A binder to this site on the Holdemania PTS lactose/cellobiose transporter subunit IIA faced mixed chemistry: exposed methionines and other nonpolar side chains lay among acidic residues, across helices and a connecting loop. Covering such a surface means burying its greasy parts without stranding its charges. None of the nanobodies here was made or assayed, so all structures and outcomes are computed predictions.

Target sequence: MTAEQLEEICFQIITYAGEARSCFIEALRHAKDADKTKARALLAEGNQHLIEAEKVHMQLIQREANDEPVEIKMILMHAEDLMMSADTIHILIEELIPLL

Starting nanobody: EVQLVESGGRLVRTGGSLRLSCAASGYTLNVRLMGWFRQAPGKEREVVAAIYVSGTNTWYADSVKGRFTISRDNAKNTVYLQMNSLKPEDTAVYYCARSELRPGSSDSVELKLYWGQGTQVTVSS

Backbone model:
């Protein structure tokens, strides 16, 4: 796998994780408007985007597990941070919605 | 330094169940993912299941989805792998690992995995 292919993986992760975050935030907005059915649908949609990000991220994990180096520009740190941000926001919104 | 200690591997019959444990000890702030990997004789090591430490989101290899469940107990710093409906092709050494980002060369980062010692799972017909 080339450095260019590794960078493309990081951009895919960023895209999917960003879409997941947007869905989770929009879910909270609908829950605030008492539309918990739409909020739940948006949580499920966001989670599907996050699953896609994690599927792509596992290519990097599998590469390192087979002693193939994974060394990329700082974009890898951004991609992983965005995934973790999306995951954290998901948890918070799941906890908040029942309280509304 | 974080140390990982696996336990629970043994011989089971096809269709049986088994629970693996991975106790993490030590202190670290930069762990991003913990996971279970396996290596059968003559095969490459493959990721089986993973859990992201920022939340509860999990990932599974297609070959184990629906049969295996990864979970963690943050109070005990322990990650589990519940294996159900075991098949002979699940026979392997199972490893627990964590991922971290480390400084690479000048303007890069390196993704690294840190491994436990492994525990043998054997599924007989």
């Amino acid at each position: 796998m080339t450095a260019e292919q590794l960078e493309e993986i990081c951009f895919q992760i960023i895209t999917y994780a960003g879409e997941a975050r947007s869905c989770f935030i929009e879910a909270l907005r609908h829950a605030k408007d008492a539309d918990k059915t739409k909020a739940r649908a948006l949580l499920a949609e966001g989670n599907q985007h996050l699953i896609e990000a994690e599927k792509v991220h596992m290519q990097l994990i599998q590469r390192e597990a087979n002693d193939e180096p994974v060394e990329i520009k700082m974009i890898l740190m951004h991609a992983e941070d965005l995934m973790m941000s999306a995951d954290t926001i998901h948890i918070l919104i799941e906890e908040l919605i029942p309280l509304l | 330094e974080v140390q990982l200690v696996e336990s629970g591997g043994r011989l089971v019959r096809t269709g049986g169940s088994l629970r693996l444990s991975c106790a993490a000890s030590g202190y670290t702030l930069n762990v991003r993912l913990m996971g279970w990997f396996r290596q059968a004789p003559g095969k490459e090591r493959e990721v089986v299941a993973a859990i992201y430490v920022s939340g509860t989101n999990t990932w599974y290899a297609d070959s184990v989805k629906g049969r295996f469940t990864i979970s963690r107990d943050n109070a005990k710093n322990t990650v589990y792998l519940q294996m159900n409906s075991l098949k002979p092709e699940d026979t392997a050494v199972y490893y627990c690992a964590r991922s971290e980002l480390r400084p690479g060369s000048s303007d890069s980062v390196e993704l690294k995995l840190y491994w436990g010692q492994g525990t043998q799972v054997t599924v007989s017909s």

Numbering runs sequentially along each chain, rather than by an antibody scheme. Each design was built on the incumbent, the best so far, and compared with it.

## Design 1: E110R

E110R, in CDR3, was predicted to strengthen binding and became the incumbent. The glutamate had only grazed target V70 and E71, whereas arginine rested against target P69 and E71. Exchanging a negative charge for a positive one probably suited this acidic neighborhood.

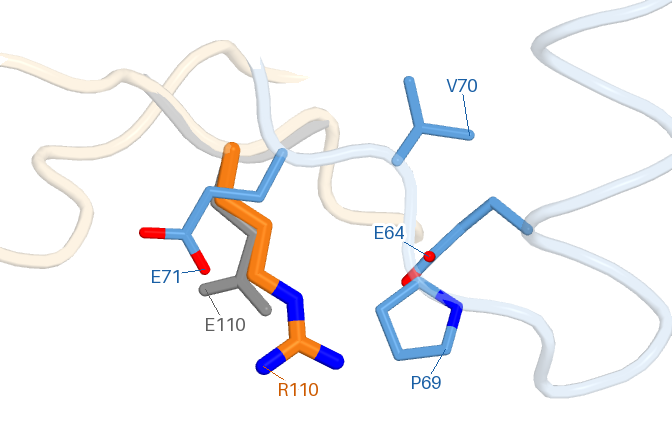
E110R near target E64, P69, V70 and E71, with the old side chain gray, the new one orange and target residues blue. Here and below, any dashes link polar atoms that lie close in one sampled model; a bond that most other predictions lack is treated as absent in the text.

## Design 2: Y52T and S54R

With Y52T and S54R in CDR2, the nanobody was predicted to bind far worse. The tyrosine had covered target E54, H57, M58 and M83 and hydrogen-bonded to that histidine, while threonine hardly reached the surface. Arginine gave up the serine's hydrogen bonds to target D87 and T88. Losing the broad ring seemed the likelier cause, though neither substitution was isolated.

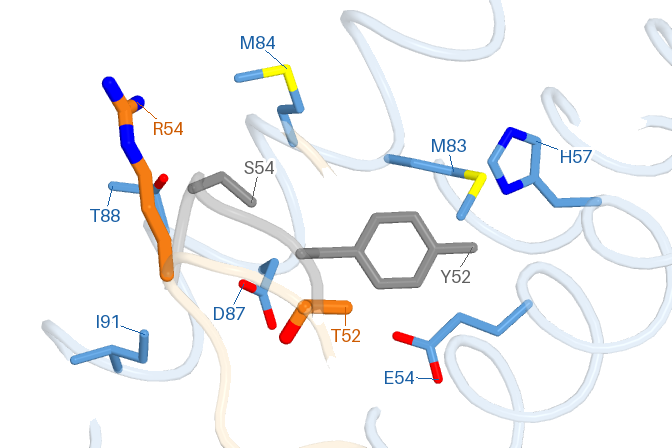
Y52T and S54R with target E54, H57, M83, M84 and D87.

## Design 3: L33F and G104E

Pairing L33F in CDR1 with G104E in CDR3 was predicted to weaken binding. Phenylalanine gained packing against target M58 and I61, but the new glutamate sat close to target E71, and binder S105 lost its backbone hydrogen bond there. Repulsion may have outweighed the added packing.

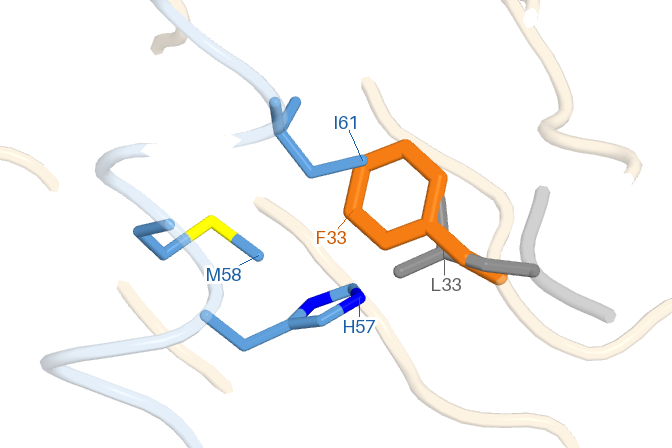
L33F beside target H57, M58 and I61.

## Design 4: S54D

S54D left predicted binding about the same and was not kept. Aspartate still touched target M84 but lost the hydrogen bonds to target D87 and T88, suggesting that these contributed little.

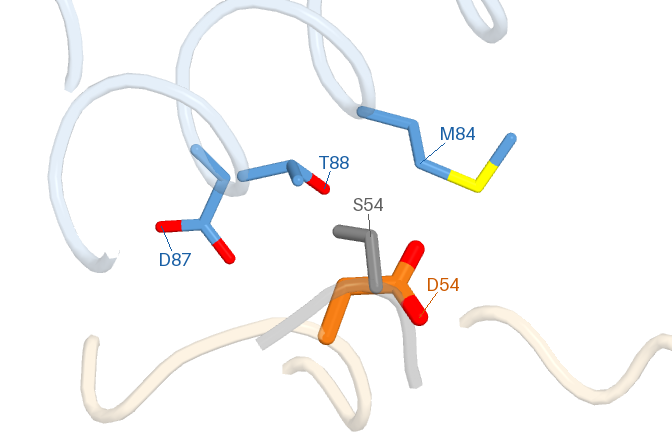
S54D with target M84, D87 and T88.

## Design 5: R32K and N57R

The design carrying R32K in CDR1 and N57R in CDR2 was predicted to bind better, and both were carried forward. Asparagine had hydrogen-bonded to target E54 and D87. The longer arginine formed a salt bridge with target E54, hydrogen-bonded to target N47 and lay against target L50 and D87. Lysine kept the salt bridge to target D81 but lost the one to E80, so N57R was the more plausible source of the gain.

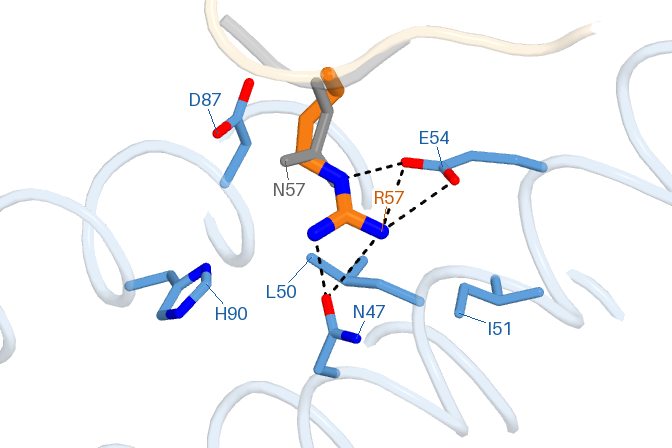
N57R among target N47, L50, E54 and D87.

## Design 6: Y52V and K112R

Y52V, together with K112R in CDR3, was predicted to weaken binding greatly. Valine lost the tyrosine's packing and hydrogen bond, merely brushing target E54. Binder position 112 stayed at the fringe of target E64 with either side chain, which again pointed toward the missing ring.

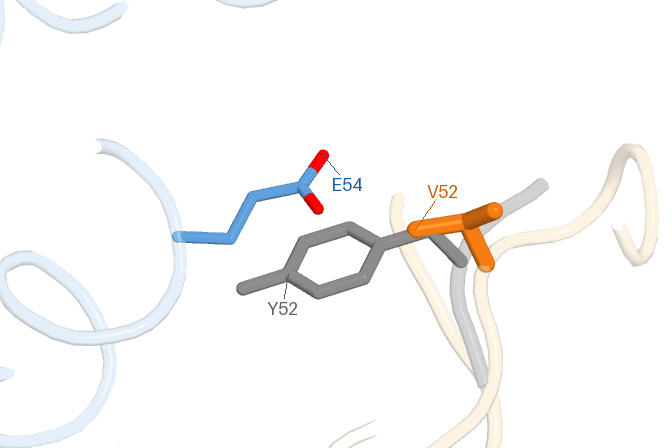
Y52V near target E54, with the old binder overlaid on the new pose.

## Design 7: L33I and V109I

Predicted binding worsened with L33I and the CDR3 substitution V109I. Binder residue 33 shifted from target M58 to H57, while residue 109 traded target L76 for M74 and M77 and kept its backbone bond to target I72. These exchanges did not clearly explain the decline.

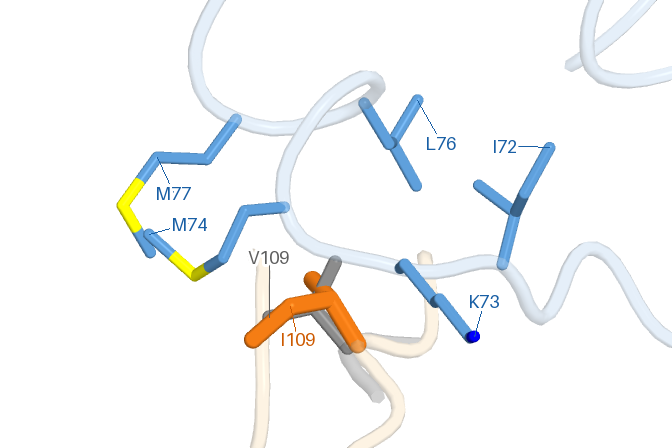
V109I beside target I72, M74, L76 and M77.

## Design 8: G104A and L113I

G104A and L113I, both in CDR3, gave a design predicted to bind worse. Alanine gained contact with target E71, but isoleucine lost the leucine's contact with target I61. The backbone bond between binder L111 and target V70 also disappeared, so either substitution may have shifted the loop.

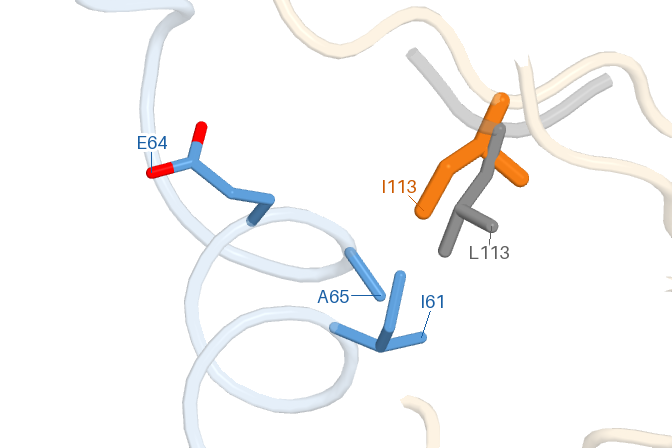
L113I with target I61, E64 and A65.

## Design 9: Y52N and W59F

Combining Y52N and W59F in CDR2 was predicted to weaken binding sharply. Phenylalanine still lay against target M58, as tryptophan had. Asparagine replaced all the tyrosine's contacts with a hydrogen bond to target D87, apparently a poor exchange for covering the methionines.

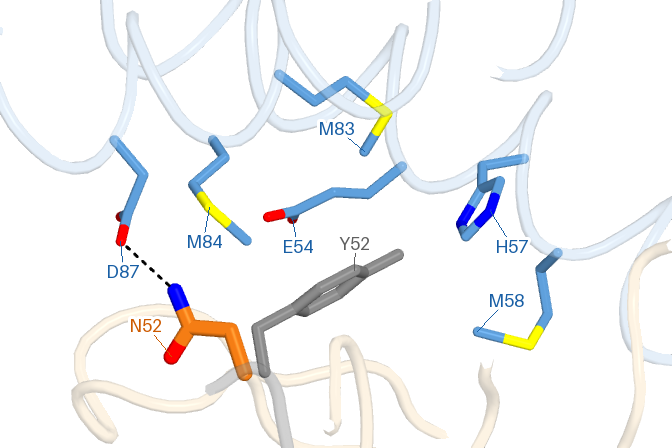
Y52N among target H57, M58, M83, M84 and D87.

## Design 10: L33I and T56V

With L33I and the CDR2 substitution T56V, the design was predicted to bind worse. Valine preserved contact with target I91 but lacked the hydroxyl for threonine's hydrogen bond to target D87. Isoleucine met target M84 instead of M58, and binder Y52 lost packing against target H57. Either substitution could have been responsible.

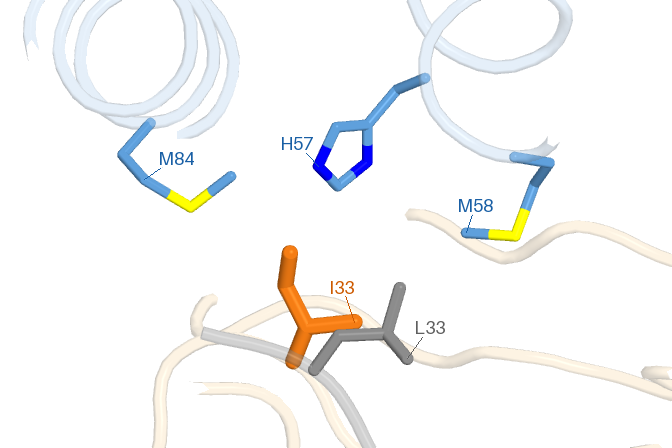
L33I near target H57, M58 and M84.

## Design 11: K32R and S108T

K32R plus S108T in CDR3 was predicted to strengthen binding, giving a new incumbent. The restored arginine bridged both target E80 and D81, where lysine had reached only D81. Threonine kept the serine's hydrogen bond to target E71 and added contact with target I72. The broader charged group and the extra methyl may both have helped.

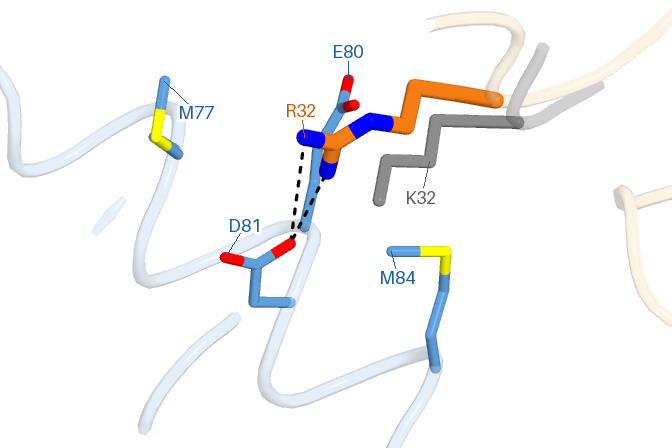
K32R with target M77, E80, D81 and M84.

## Design 12: R32Q and L111G

Predicted binding fell steeply with R32Q and the CDR3 substitution L111G. Glutamine hydrogen-bonded to target H57 but surrendered the salt bridges. Glycine vacated the leucine's seat among target L60, I61, E64 and V70, and neighboring CDR3 contacts rearranged. Lost charge pairing and lost nonpolar burial were both plausible causes.

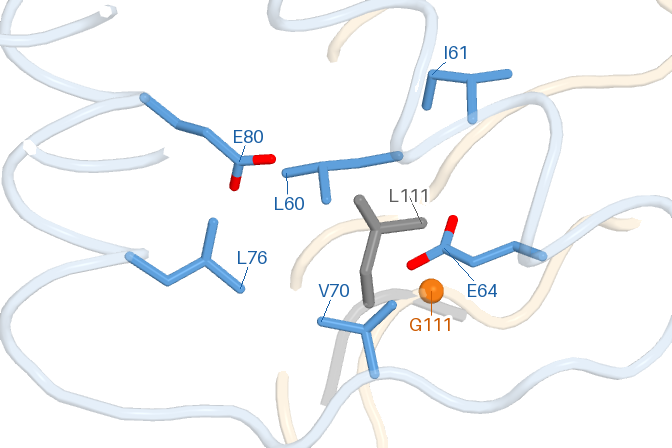
L111G among target L60, I61, E64 and V70.

## Design 13: G104P

G104P alone was predicted to weaken binding. Glycine had scarcely touched the target, and proline made no lasting contact. However, binder L101 lost packing against target L76 and E80, and binder S105 lost its backbone bond to target E71. Proline's restricted backbone probably altered the loop's shape.

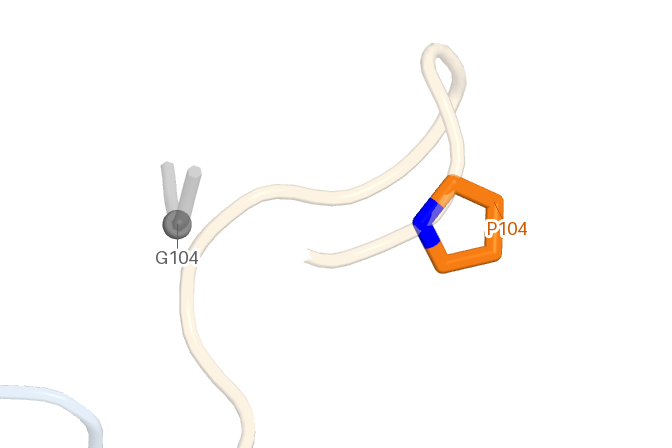
G104P, with the old binder overlaid on the new pose.

## Design 14: R32L and T108W

The R32L and T108W design was predicted to bind much worse. Leucine still touched target E80 and M84 but could not form salt bridges. Tryptophan still touched target E71 and I72 but lost the threonine's hydrogen bond. Nonpolar bulk seemed unable to replace these polar interactions.

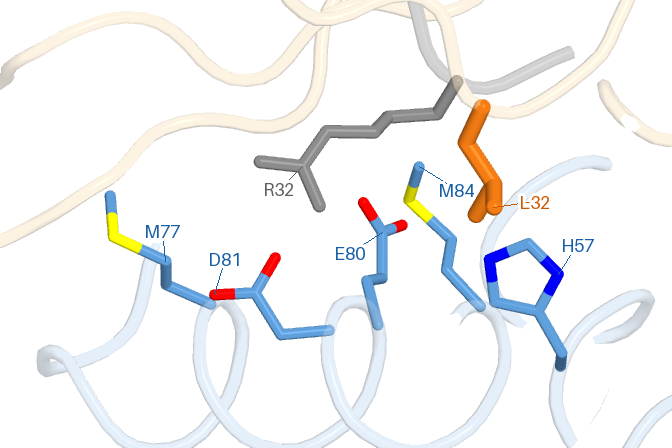
R32L beside target H57, E80, D81 and M84.

## Design 15: D107N and K112F

D107N and K112F, both in CDR3, were predicted to weaken binding. Before and after, these positions only skimmed target K73 and E64, respectively. The contacts offered no explanation, although longer-range charge attraction may have been lost.

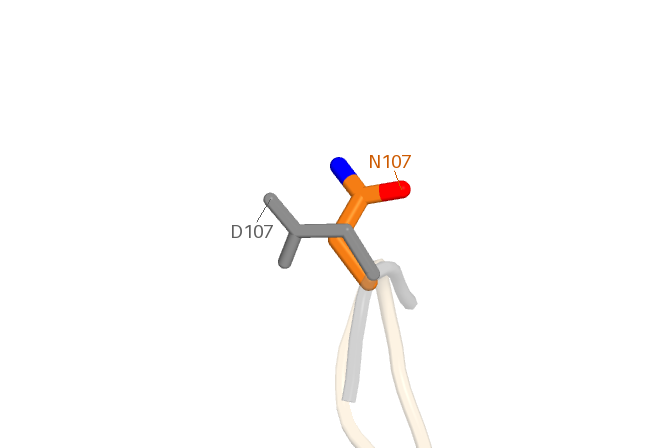
D107N, with no target residue close enough to draw.

## Design 16: R110E

Reverting the first substitution with R110E was predicted to weaken binding. In the incumbent, arginine formed a salt bridge with target E64 and lay against target P69 and E71. Glutamate made only glancing contact, supporting a preference for positive charge here.

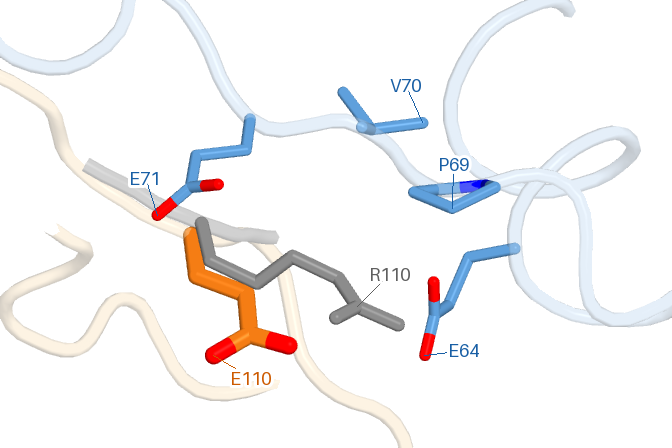
R110E near target E64, P69, V70 and E71.

## Design 17: L101N and L111F

With L101N and L111F in CDR3, the nanobody was predicted to bind far worse. Asparagine hydrogen-bonded to target E80 but abandoned the leucine's packing against target L76 and M77. Phenylalanine kept most of its predecessor's contacts, though binder R110 lost its salt bridge to target E64. Lost nonpolar contact, crowding by the ring, or both could account for this.

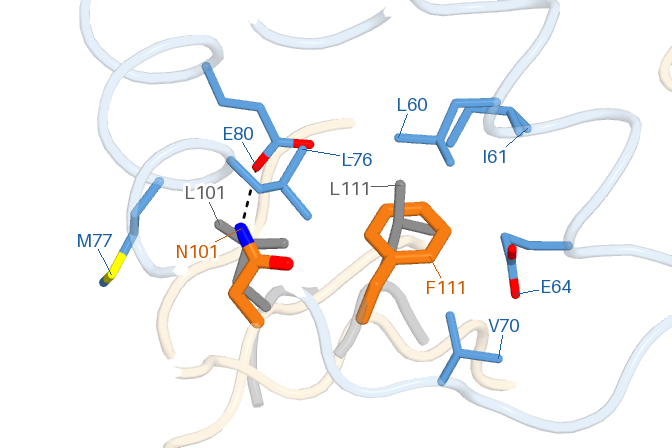
L101N and L111F among target L60, I61, E64, L76, M77 and E80.

## What the target wants

The best overall was design 11, which differed from the start by N57R, S108T and E110R. It was predicted to bind far better than the starting nanobody, with a confidently modelled interface.

Final sequence: EVQLVESGGRLVRTGGSLRLSCAASGYTLNVRLMGWFRQAPGKEREVVAAIYVSGTRTWYADSVKGRFTISRDNAKNTVYLQMNSLKPEDTAVYYCARSELRPGSSDTVRLKLYWGQGTQVTVSS

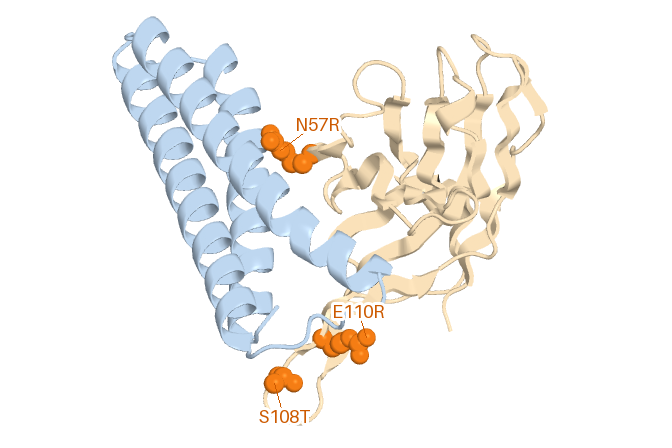
The final complex, with the target pale blue, the binder pale orange and side chains changed from the start as orange spheres.

The predictions favored arginines facing the target's acids: binder R32 at target E80 and D81, binder R57 at target E54, and binder R110 at target E64. Of these, only position 110 was changed alone. They also favored an aromatic Y52 over target H57, M58 and M83, leucines at binder positions 101 and 111 on the nonpolar patches, and a small hydroxyl side chain at 108 beside target E71. Binder V109 and L111 paired backbone to backbone with the target loop, while framework residues covered target I61 to N66.

The predictions argued against shrinking binder Y52 or L111, neutralizing R32, making L101 polar or putting an acid at 110, though much of this evidence came from paired substitutions. They also favored leaving binder L33 and G104 alone, the glycine probably because it let its neighbors settle onto the target.